# Substitutions in a minibinder against the sarcosine oxidase gamma subunit

The target was the sarcosine oxidase gamma subunit from Nitrincola.

Target sequence: MTQLNFERLADWQGWIMTGPDSTSALTGAGLPVPDGPLSALQADAAIVARTGRDEFMVFMPSGGSAPVGEWCFQRHDTIFRLSGADWLAVMAQLCQFDFRQMRPGDWQMLAVAGINCWLYAPADRPDTLLLGCDPGFSAYLAHTFEAVINDVGQTSVDRGDV

Starting binder sequence: SLKELLERIFELIRRVGRNPGDEEAIEELRELVDRAMRMSPDPRLVKSLVKHALWPYFGFRKLFRRLFRRH

This is the structural model for those sequences.
């Protein structure tokens, strides 16, 4: 029996990178380079998403080797982790995208509860979704997810699926 | 420097994104973006960065068009 968990990940860093030297900046920091747009790769805990031809978003826990470059700028995203066997039921209440189509390693940029978020399905963690948003929306999203998770948990108890 | 200017632009984008009625901040943002577009060896990179910085906020496409209508 797997419980739903929704938690903010502390001490993460993020960057937006663009320009013709962006791939060299990634490899110089020991980071992977995704092959196509709207794709992502992970090295250890670091996530690199390609958002365009020479455009990347990079996220990692603090202490990792930051990318450096003229067109590399820090982001301050709040990152949440949703985990548990019923995470699809949670997302079905919050987003129109059918998350059954989301594969390990997939990157999406979608509105979740009305807030533009990025979403990543870690290749090495089944039943887990990472979600990033602007810090100004973090309290709203946390309260909204807590309510939906509680509703999903009550629905499972009502059906006897505990 | 252009990097310092872009960092200030991103700070202002966060301010405007969290309070889109702040017309004084929006006008300051327009002025800074116009300056960055003139200073940049490749203005397309400025547009790309601003788009990605704006994307989290409601109404970002309208604001993006407003910032770049003069270019």
């Amino acid at each position: 029996m797997t419980q739903l968990n929704f938690e903010r990940l502390a001490d993460w860093q993020g960057w937006i990178m663009t320009g013709p030297d962006s791939t060299s900046a990634l490899t110089g920091a020991g980071l992977p380079v995704p092959d196509g747009p709207l794709s992502a790769l992970q090295a250890d805990a670091a996530i690199v998403a390609r958002t365009g031809r020479d455009e990347f978003m990079v996220f990692m826990p603090s202490g990792g080797s930051a990318p450096v470059g003229e067109w590399c700028f820090q982001r301050h995203d709040t990152i949440f982790r949703l985990s548990g066997a019923d995470w699809l039921a949670v997302m079905a209440q919050l987003c129109q995208f059918d998350f059954r189509q989301m594969r390990p390693g997939d990157w999406q940029m979608l509105a979740v509860a009305g807030i533009n978020c990025w979403l990543y399905a870690p290749a090495d963690r089944p039943d887990t979704l990472l979600l990033g948003c602007d810090p100004g929306f973090s309290a709203y999203l946390a309260h909204t997810f807590e309510a939906v998770i509680n509703d999903v948990g009550q629905t499972s108890v009502d059906r006897g699926d505990v | 420097s252009l990097k310092e200017l872009l960092e200030r632009i991103f700070e202002l984008i966060r301010r405007v994104g969290r309070n889109p009625g702040d017309e004084e901040a929006i006008e300051e943002l327009r002025e800074l973006v116009d300056r960055a577009m003139r200073m940049s060896p490749d203005p397309r990179l400025v547009k790309s960065l601003v788009k990605h910085a704006l994307w989290p906020y409601f109404g970002f496409r309208k604001l993006f068009r407003r910032l770049f209508r003069r270019h």

All structures and changes in binding described here were predicted by computation, not measured.

1. The p.Leu49Met/p.Trp55Asp variant showed far poorer predicted binding than the starting design, which remained the current lead. Binder Leu49 had rested against target Ile16, Thr18, Trp71 and Phe73, while binder Trp55 had covered target Met109, Asn116 and Cys117. The variant could not be placed reliably on the target. Trading a large aromatic ring for a small charged group probably cost packing, but neither substitution was tested alone.

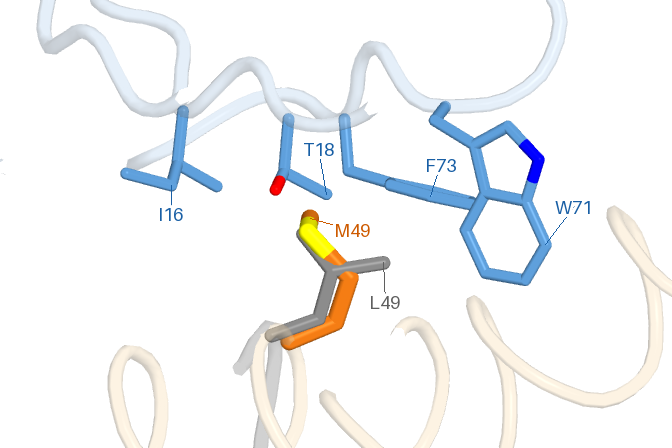
Binder p.Leu49Met, with the old side chain in gray, the new one in orange, and target Ile16, Thr18, Trp71 and Phe73 in blue. Throughout, dashed lines are the polar contacts of just the one model drawn; only those that persist from model to model count as bonds in the text.

2. With p.Asp42Asn, the binder was predicted to bind worse than the current lead, and the substitution was dropped. This loop position only grazed target Trp71 with either side chain, so the contacts did not explain the loss.

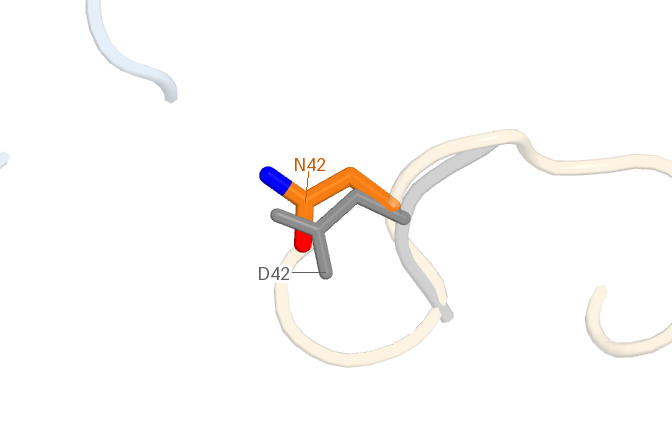
Binder p.Asp42Asn, with no target residue near enough to be drawn.

3. The p.Lys3Arg/p.Ser48Arg mutant was classed by prediction as affinity-enhancing and became the current lead. In helix 1, binder Arg3 kept lysine's hydrogen bonds to the backbone of target Gly69 and Cys72 and added one to that of Glu70. In helix 3, binder Arg48 replaced serine's hydrogen bond to target Glu55 with a salt bridge and also bonded to the backbone of target Arg53. Arginine's reach and multiple hydrogen-bond donors could have helped at either site.

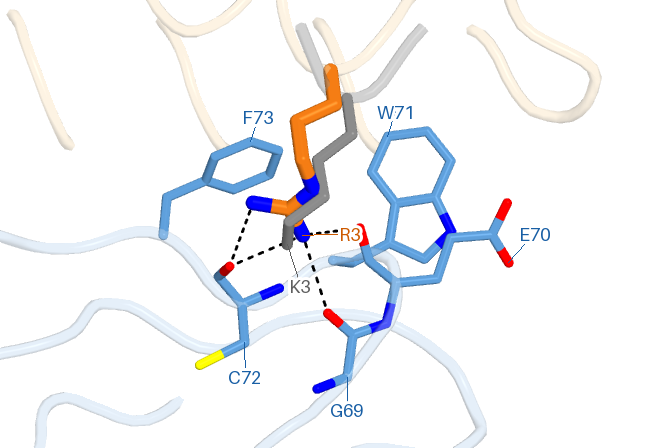
Binder p.Lys3Arg beside target Gly69, Glu70, Trp71, Cys72 and Phe73.

4. Once p.Leu2Phe/p.Phe10Lys/p.Arg18Val was introduced, binding was expected to fall far below that of the current lead. No dependable model of the complex emerged. Binder Phe10 had lain against target Phe73, and binder Arg18 had formed a salt bridge with target Asp134. Placing a charge beside an aromatic surface and removing an ion pair were both plausible causes.

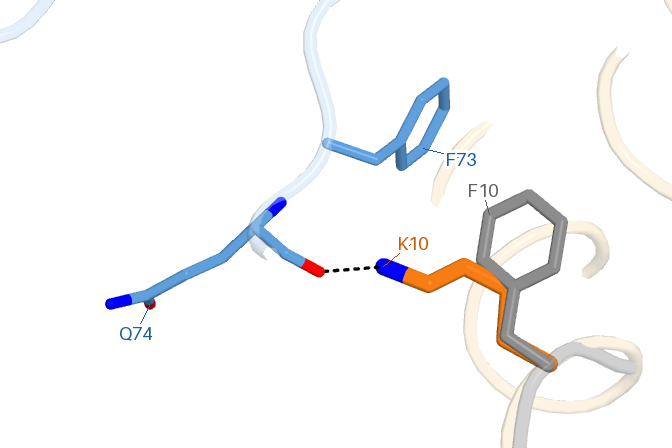
Binder p.Phe10Lys beside target Phe73 and Gln74.

5. The p.His52Arg variant showed better predicted binding and took over as the current lead. Binder His52, in helix 3, had touched target Ile16 and Met57 and hydrogen-bonded to Arg75. Arginine lost that bond but kept the packing, extended it to target Glu55 and Met109, and added a salt bridge with Glu55 and a hydrogen bond to the Thr51 backbone. Its long, positively charged side chain apparently more than compensated for binder Arg48 letting go of target Glu55 and Arg53.

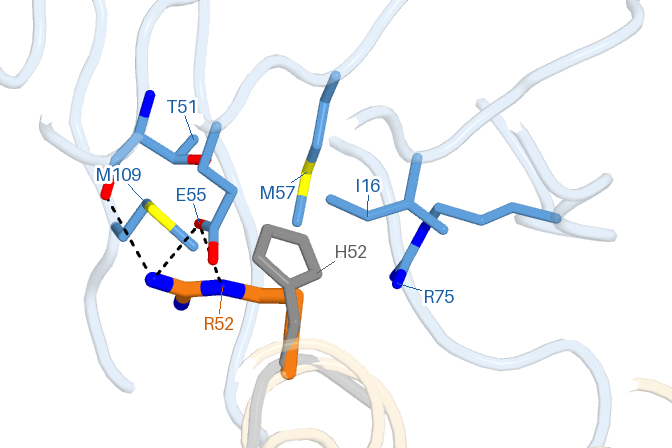
Binder p.His52Arg among target Ile16, Thr51, Glu55, Met57, Arg75 and Met109.

6. With p.Leu45Phe/p.Arg48Lys/p.Arg52Lys, the binder was predicted to bind far worse than the current lead. Binder Phe45 added contact with target Pro20, and binder Lys48 met target Glu55. Binder Lys52 preserved the salt bridge to Glu55 but no longer reached target Thr51 or Met109. This suggested that position 52 needed more than a positive charge, although the other substitutions may have contributed.

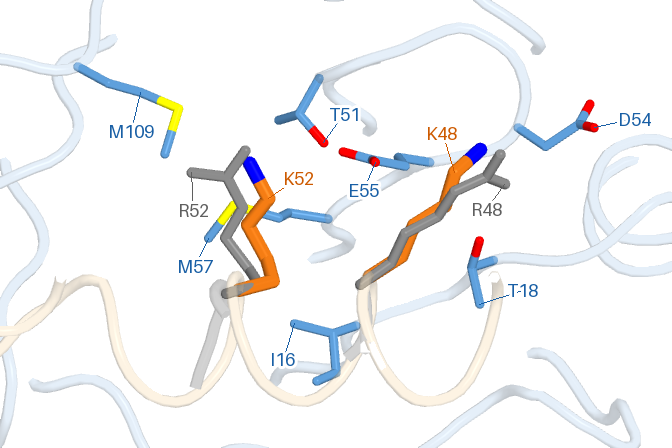
Binder p.Arg48Lys/p.Arg52Lys near target Ile16, Thr51, Glu55, Met57 and Met109.

7. The prediction for p.Ser40Val/p.Arg48His was strongly affinity-reducing, so the current lead stood. Binder Val40 gained packing against target Trp71, and binder His48, replacing an arginine close to the like-charged target Arg53, only brushed target Glu55. Elsewhere, binder Glu7 lost target Phe73, and binder Leu45 lost target Thr18 and Gly19. These indirect losses may have outweighed the new contact.

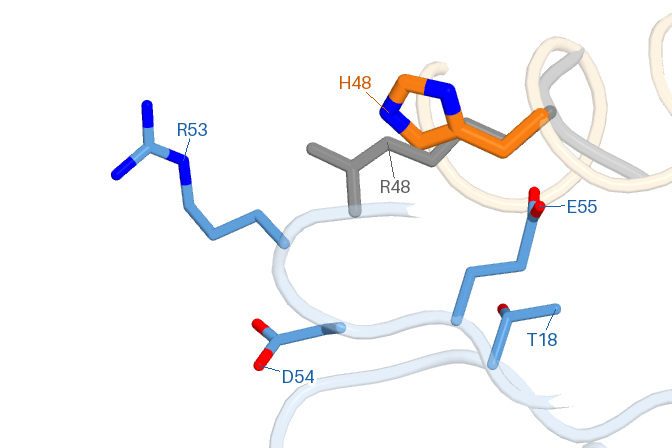
Binder p.Arg48His near target Thr18, Arg53, Asp54 and Glu55.

8. After p.Leu45Thr/p.Tyr57Lys, binding was expected to decrease relative to the current lead. Binder Leu45 had spanned target Thr18, Gly19 and Trp71, whereas the smaller threonine reached only Trp71. In the binder's loop, Lys57 formed a salt bridge with target Asp134 but gave up tyrosine's contact with Phe137. Binder Arg18 meanwhile lost its own bridge to Asp134, so the variant seemed to exchange one ion pair for another while shedding packing.

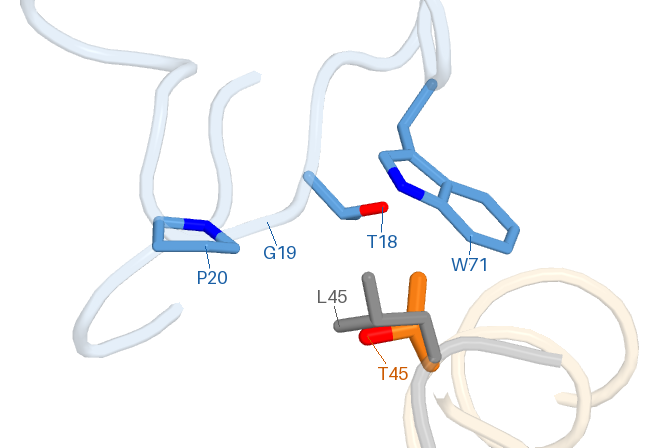
Binder p.Leu45Thr beside target Thr18, Gly19, Pro20 and Trp71.

9. The p.Leu6Met/p.Leu45Thr/p.Tyr57Glu variant showed much poorer modelled binding than the current lead. Binder Met6 retained target Phe73 but lost Trp71, and binder Thr45 again touched only Trp71. Binder Glu57 lost tyrosine's hydrogen bond and packing and put a negative charge next to target Asp134. Repulsion probably compounded the thinner hydrophobic contact.

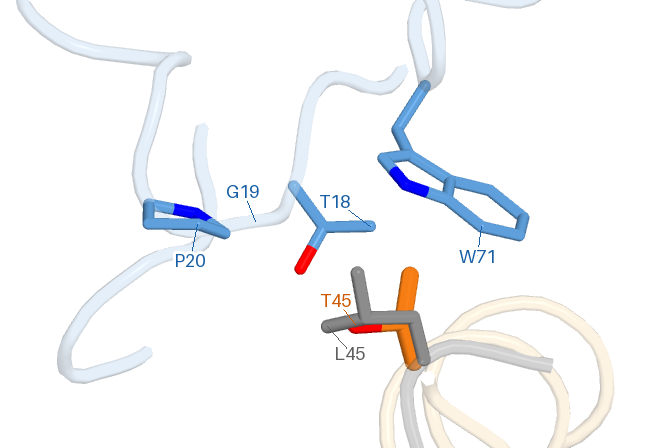
Binder p.Leu45Thr with target Thr18, Gly19, Pro20 and Trp71.

10. Carrying p.Arg48Thr/p.Leu49Tyr/p.Tyr57Arg, the binder was predicted to bind far worse than the current lead. Its position on the target was too uncertain for new contacts to be read. Tyrosine may have been too bulky or polar for the site of binder Leu49, and binder position 57 lost the ring that had met target Phe137, but the effects could not be separated.

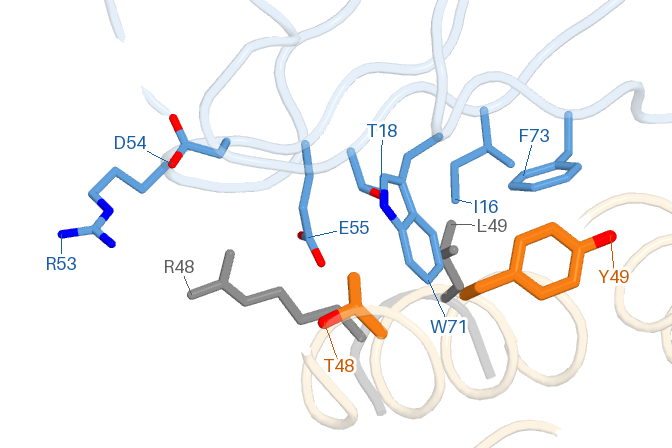
Binder p.Arg48Thr/p.Leu49Tyr near target Ile16, Thr18, Arg53, Glu55, Trp71 and Phe73.

11. The p.Leu45His mutant was computed to be affinity-reducing and was set aside. Histidine still touched target Gly19 and Trp71 but lost Thr18. As the only substitution, it suggested that a polar ring suited this patch less well than an aliphatic side chain.

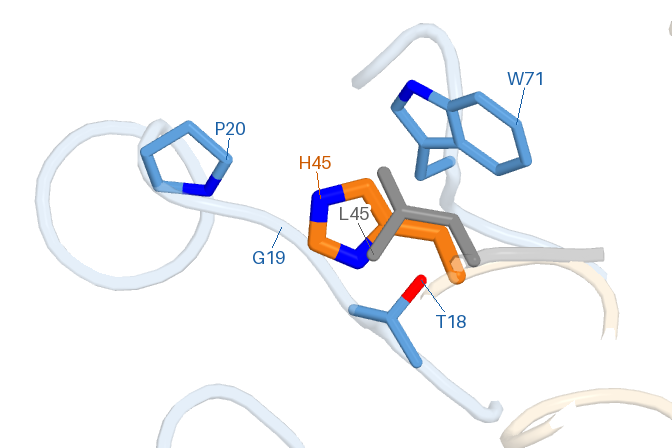
Binder p.Leu45His beside target Thr18, Gly19, Pro20 and Trp71.

12. Once p.Glu27Arg was made, binding was expected to stay about level with the current lead, which was retained. Neither side chain at this helix 2 position made lasting contact with the target, which probably explained why even a charge reversal mattered little.

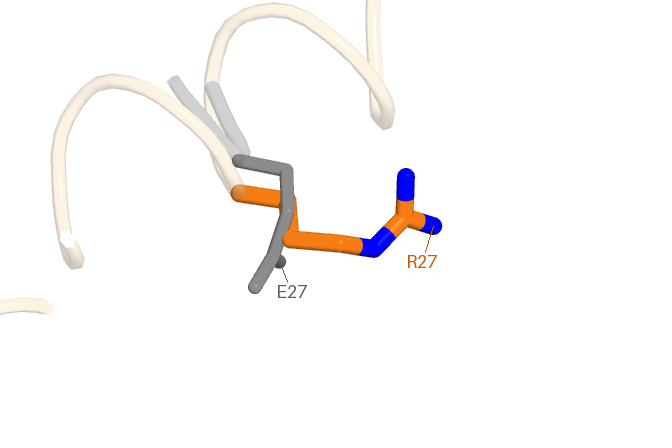
Binder p.Glu27Arg, with no target residue within drawing distance.

13. The p.Leu2Met/p.Arg14Lys/p.Asp42Gln variant showed poorer predicted binding than the current lead. Binder Met2 lost leucine's contact with target Trp71, while binder positions 14 and 42 stayed at the fringe of the interface. The lost packing may have mattered, but so may the removal of binder Asp42, which had been unfavorable by itself in trial 2.

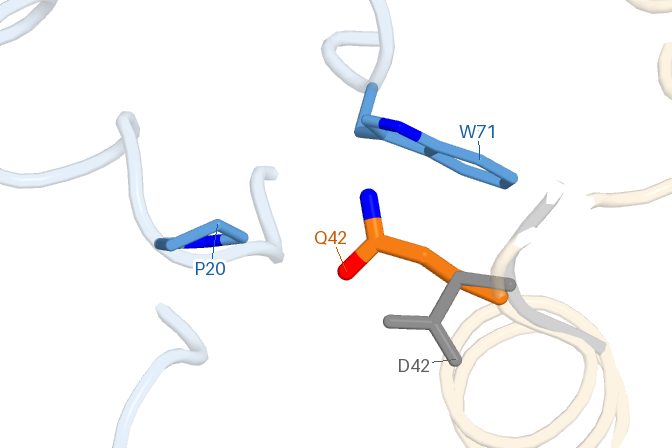
Binder p.Asp42Gln near target Pro20 and Trp71.

14. With p.Arg52Ser, the binder was predicted to bind worse than the current lead. Serine still touched target Ile16 and gained a backbone hydrogen bond with Arg75, but the interactions with target Thr51, Glu55, Met57 and Met109 disappeared. A short, neutral side chain apparently could not replace arginine's reach and charge.

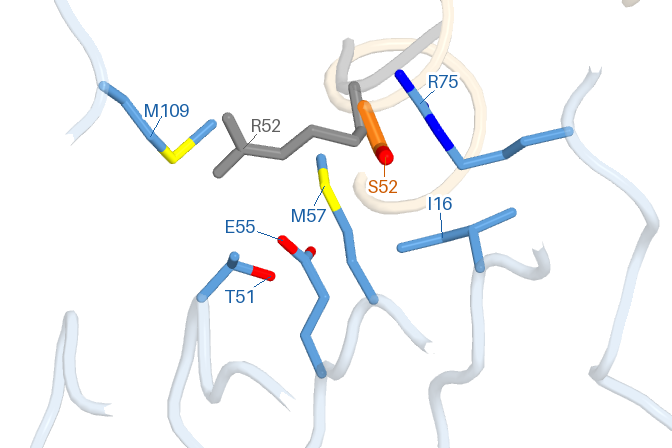
Binder p.Arg52Ser among target Ile16, Thr51, Glu55, Met57, Arg75 and Met109.

15. The p.Arg35Glu/p.Arg52Ser mutant was classed by prediction as affinity-reducing and was not kept. Binder position 35, in helix 2, had no persistent target contact before or after. Binder Ser52 lost the same interactions as in trial 14, making it the likelier cause, and binder Leu6 also slipped off target Trp71.

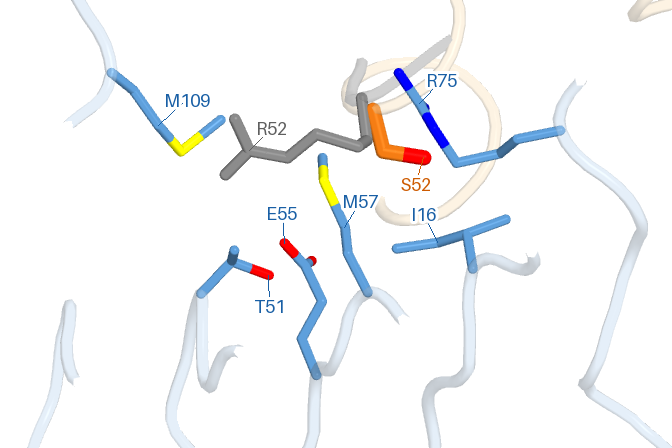
Binder p.Arg52Ser with target Ile16, Thr51, Glu55, Met57, Arg75 and Met109.

16. After p.Arg18Thr/p.Leu49Tyr/p.Phe60Gln, binding was expected to drop sharply relative to the current lead. Binder Thr18 could not maintain the salt bridge with target Asp134. Binder Tyr49 kept target Trp71 and Phe73 but lost Ile16 and Thr18, and binder position 60 only skimmed target Asn116 either way. Binder Phe10 also left target Phe73, perhaps because the larger residue at position 49 disturbed the packing around that ring.

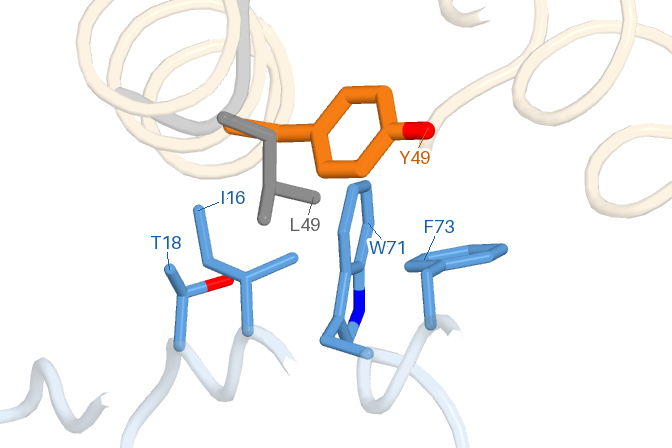
Binder p.Leu49Tyr among target Ile16, Thr18, Trp71 and Phe73.

17. The p.Leu45Ile/p.Ala53Phe/p.Arg70Gly variant showed better predicted binding and became the current lead. In helix 3, binder Ala53 had made no stable target contact, whereas phenylalanine reached target Ile16 and Arg75. Binder Ile45 kept target Gly19 and Trp71 but lost Thr18, and binder position 70 stayed off the interface. Binder Arg52 exchanged its contact with target Met57 for a backbone hydrogen bond with Arg75. The added aromatic packing was a plausible source of the gain, although no variant isolated it.

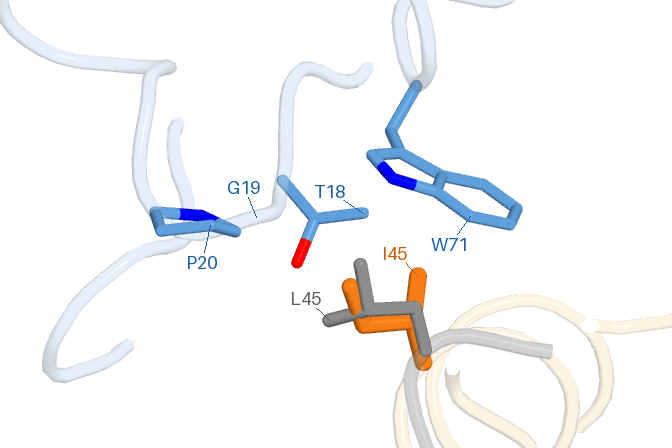
Binder p.Leu45Ile beside target Thr18, Gly19, Pro20 and Trp71.

18. Given p.Phe10Leu/p.Pro56Glu, the binder was predicted to bind far worse than the current lead. Binder Leu10 still met target Phe73, though without an aromatic ring. Where proline had made only glancing contacts, binder Glu56 formed a salt bridge with target Arg75 but also approached target Asp77 and Asp134. Repulsion from those carboxylates, a more flexible loop or the smaller side chain at position 10 could each have outweighed the new bridge.

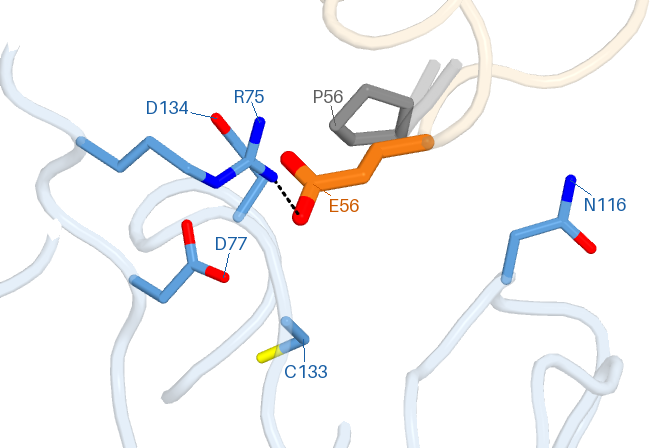
Binder p.Pro56Glu near target Arg75, Asp77, Asn116, Cys133 and Asp134.

19. The p.Ile45His mutant was computed to be affinity-reducing, leaving the current lead in place. Histidine kept target Trp71 and traded Gly19 for Thr18, while binder Leu2 lost its contact with Trp71. Here and in trial 11, histidine fared worse whether or not it touched target Thr18, suggesting that aliphatic character mattered more than that contact.

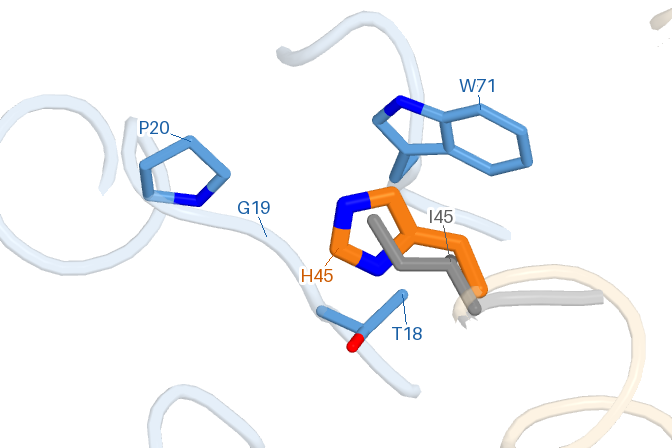
Binder p.Ile45His beside target Thr18, Gly19, Pro20 and Trp71.

The best design overall came from trial 17 and carried p.Lys3Arg/p.Leu45Ile/p.Ser48Arg/p.His52Arg/p.Ala53Phe/p.Arg70Gly. It was predicted to bind far better than the starting design, and its interface was modelled with confidence.

Final binder sequence: SLRELLERIFELIRRVGRNPGDEEAIEELRELVDRAMRMSPDPRIVKRLVKRFLWPYFGFRKLFRRLFRGH

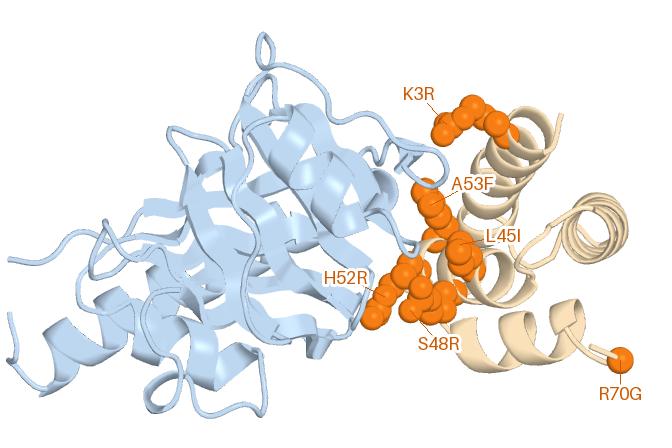
The final complex, with the target in pale blue, the binder in pale orange, and side chains that differ from the start as orange spheres.

The predictions favored hydrophobic cover for target Trp71 and Phe73, supplied by binder Leu2, Leu6, Phe10, Leu49 and leucine or isoleucine at position 45, with Arg3 hydrogen-bonding to the adjacent target backbone. Arginine at binder position 52 had the clearest support, outperforming both histidine and serine in single substitutions while pairing with target Glu55 and reaching Thr51 and Met109. The favored design also set binder Phe53 against target Ile16 and Arg75, binder Trp55 against target Met109, Asn116 and Cys117, and binder Tyr57 against target Asp134 and Phe137, with binder Arg18 bridging to Asp134. Evidence for these aromatic and charged positions came only from combined substitutions.

The predictions disfavored histidine at binder position 45, serine at 52 and, for no evident reason, asparagine at 42. Less directly, they argued against tyrosine at binder position 49, acidic side chains at 56 or 57 near target Asp134, and giving up the binder's aromatic rings at 10, 55 or 57, even in exchange for a new salt bridge.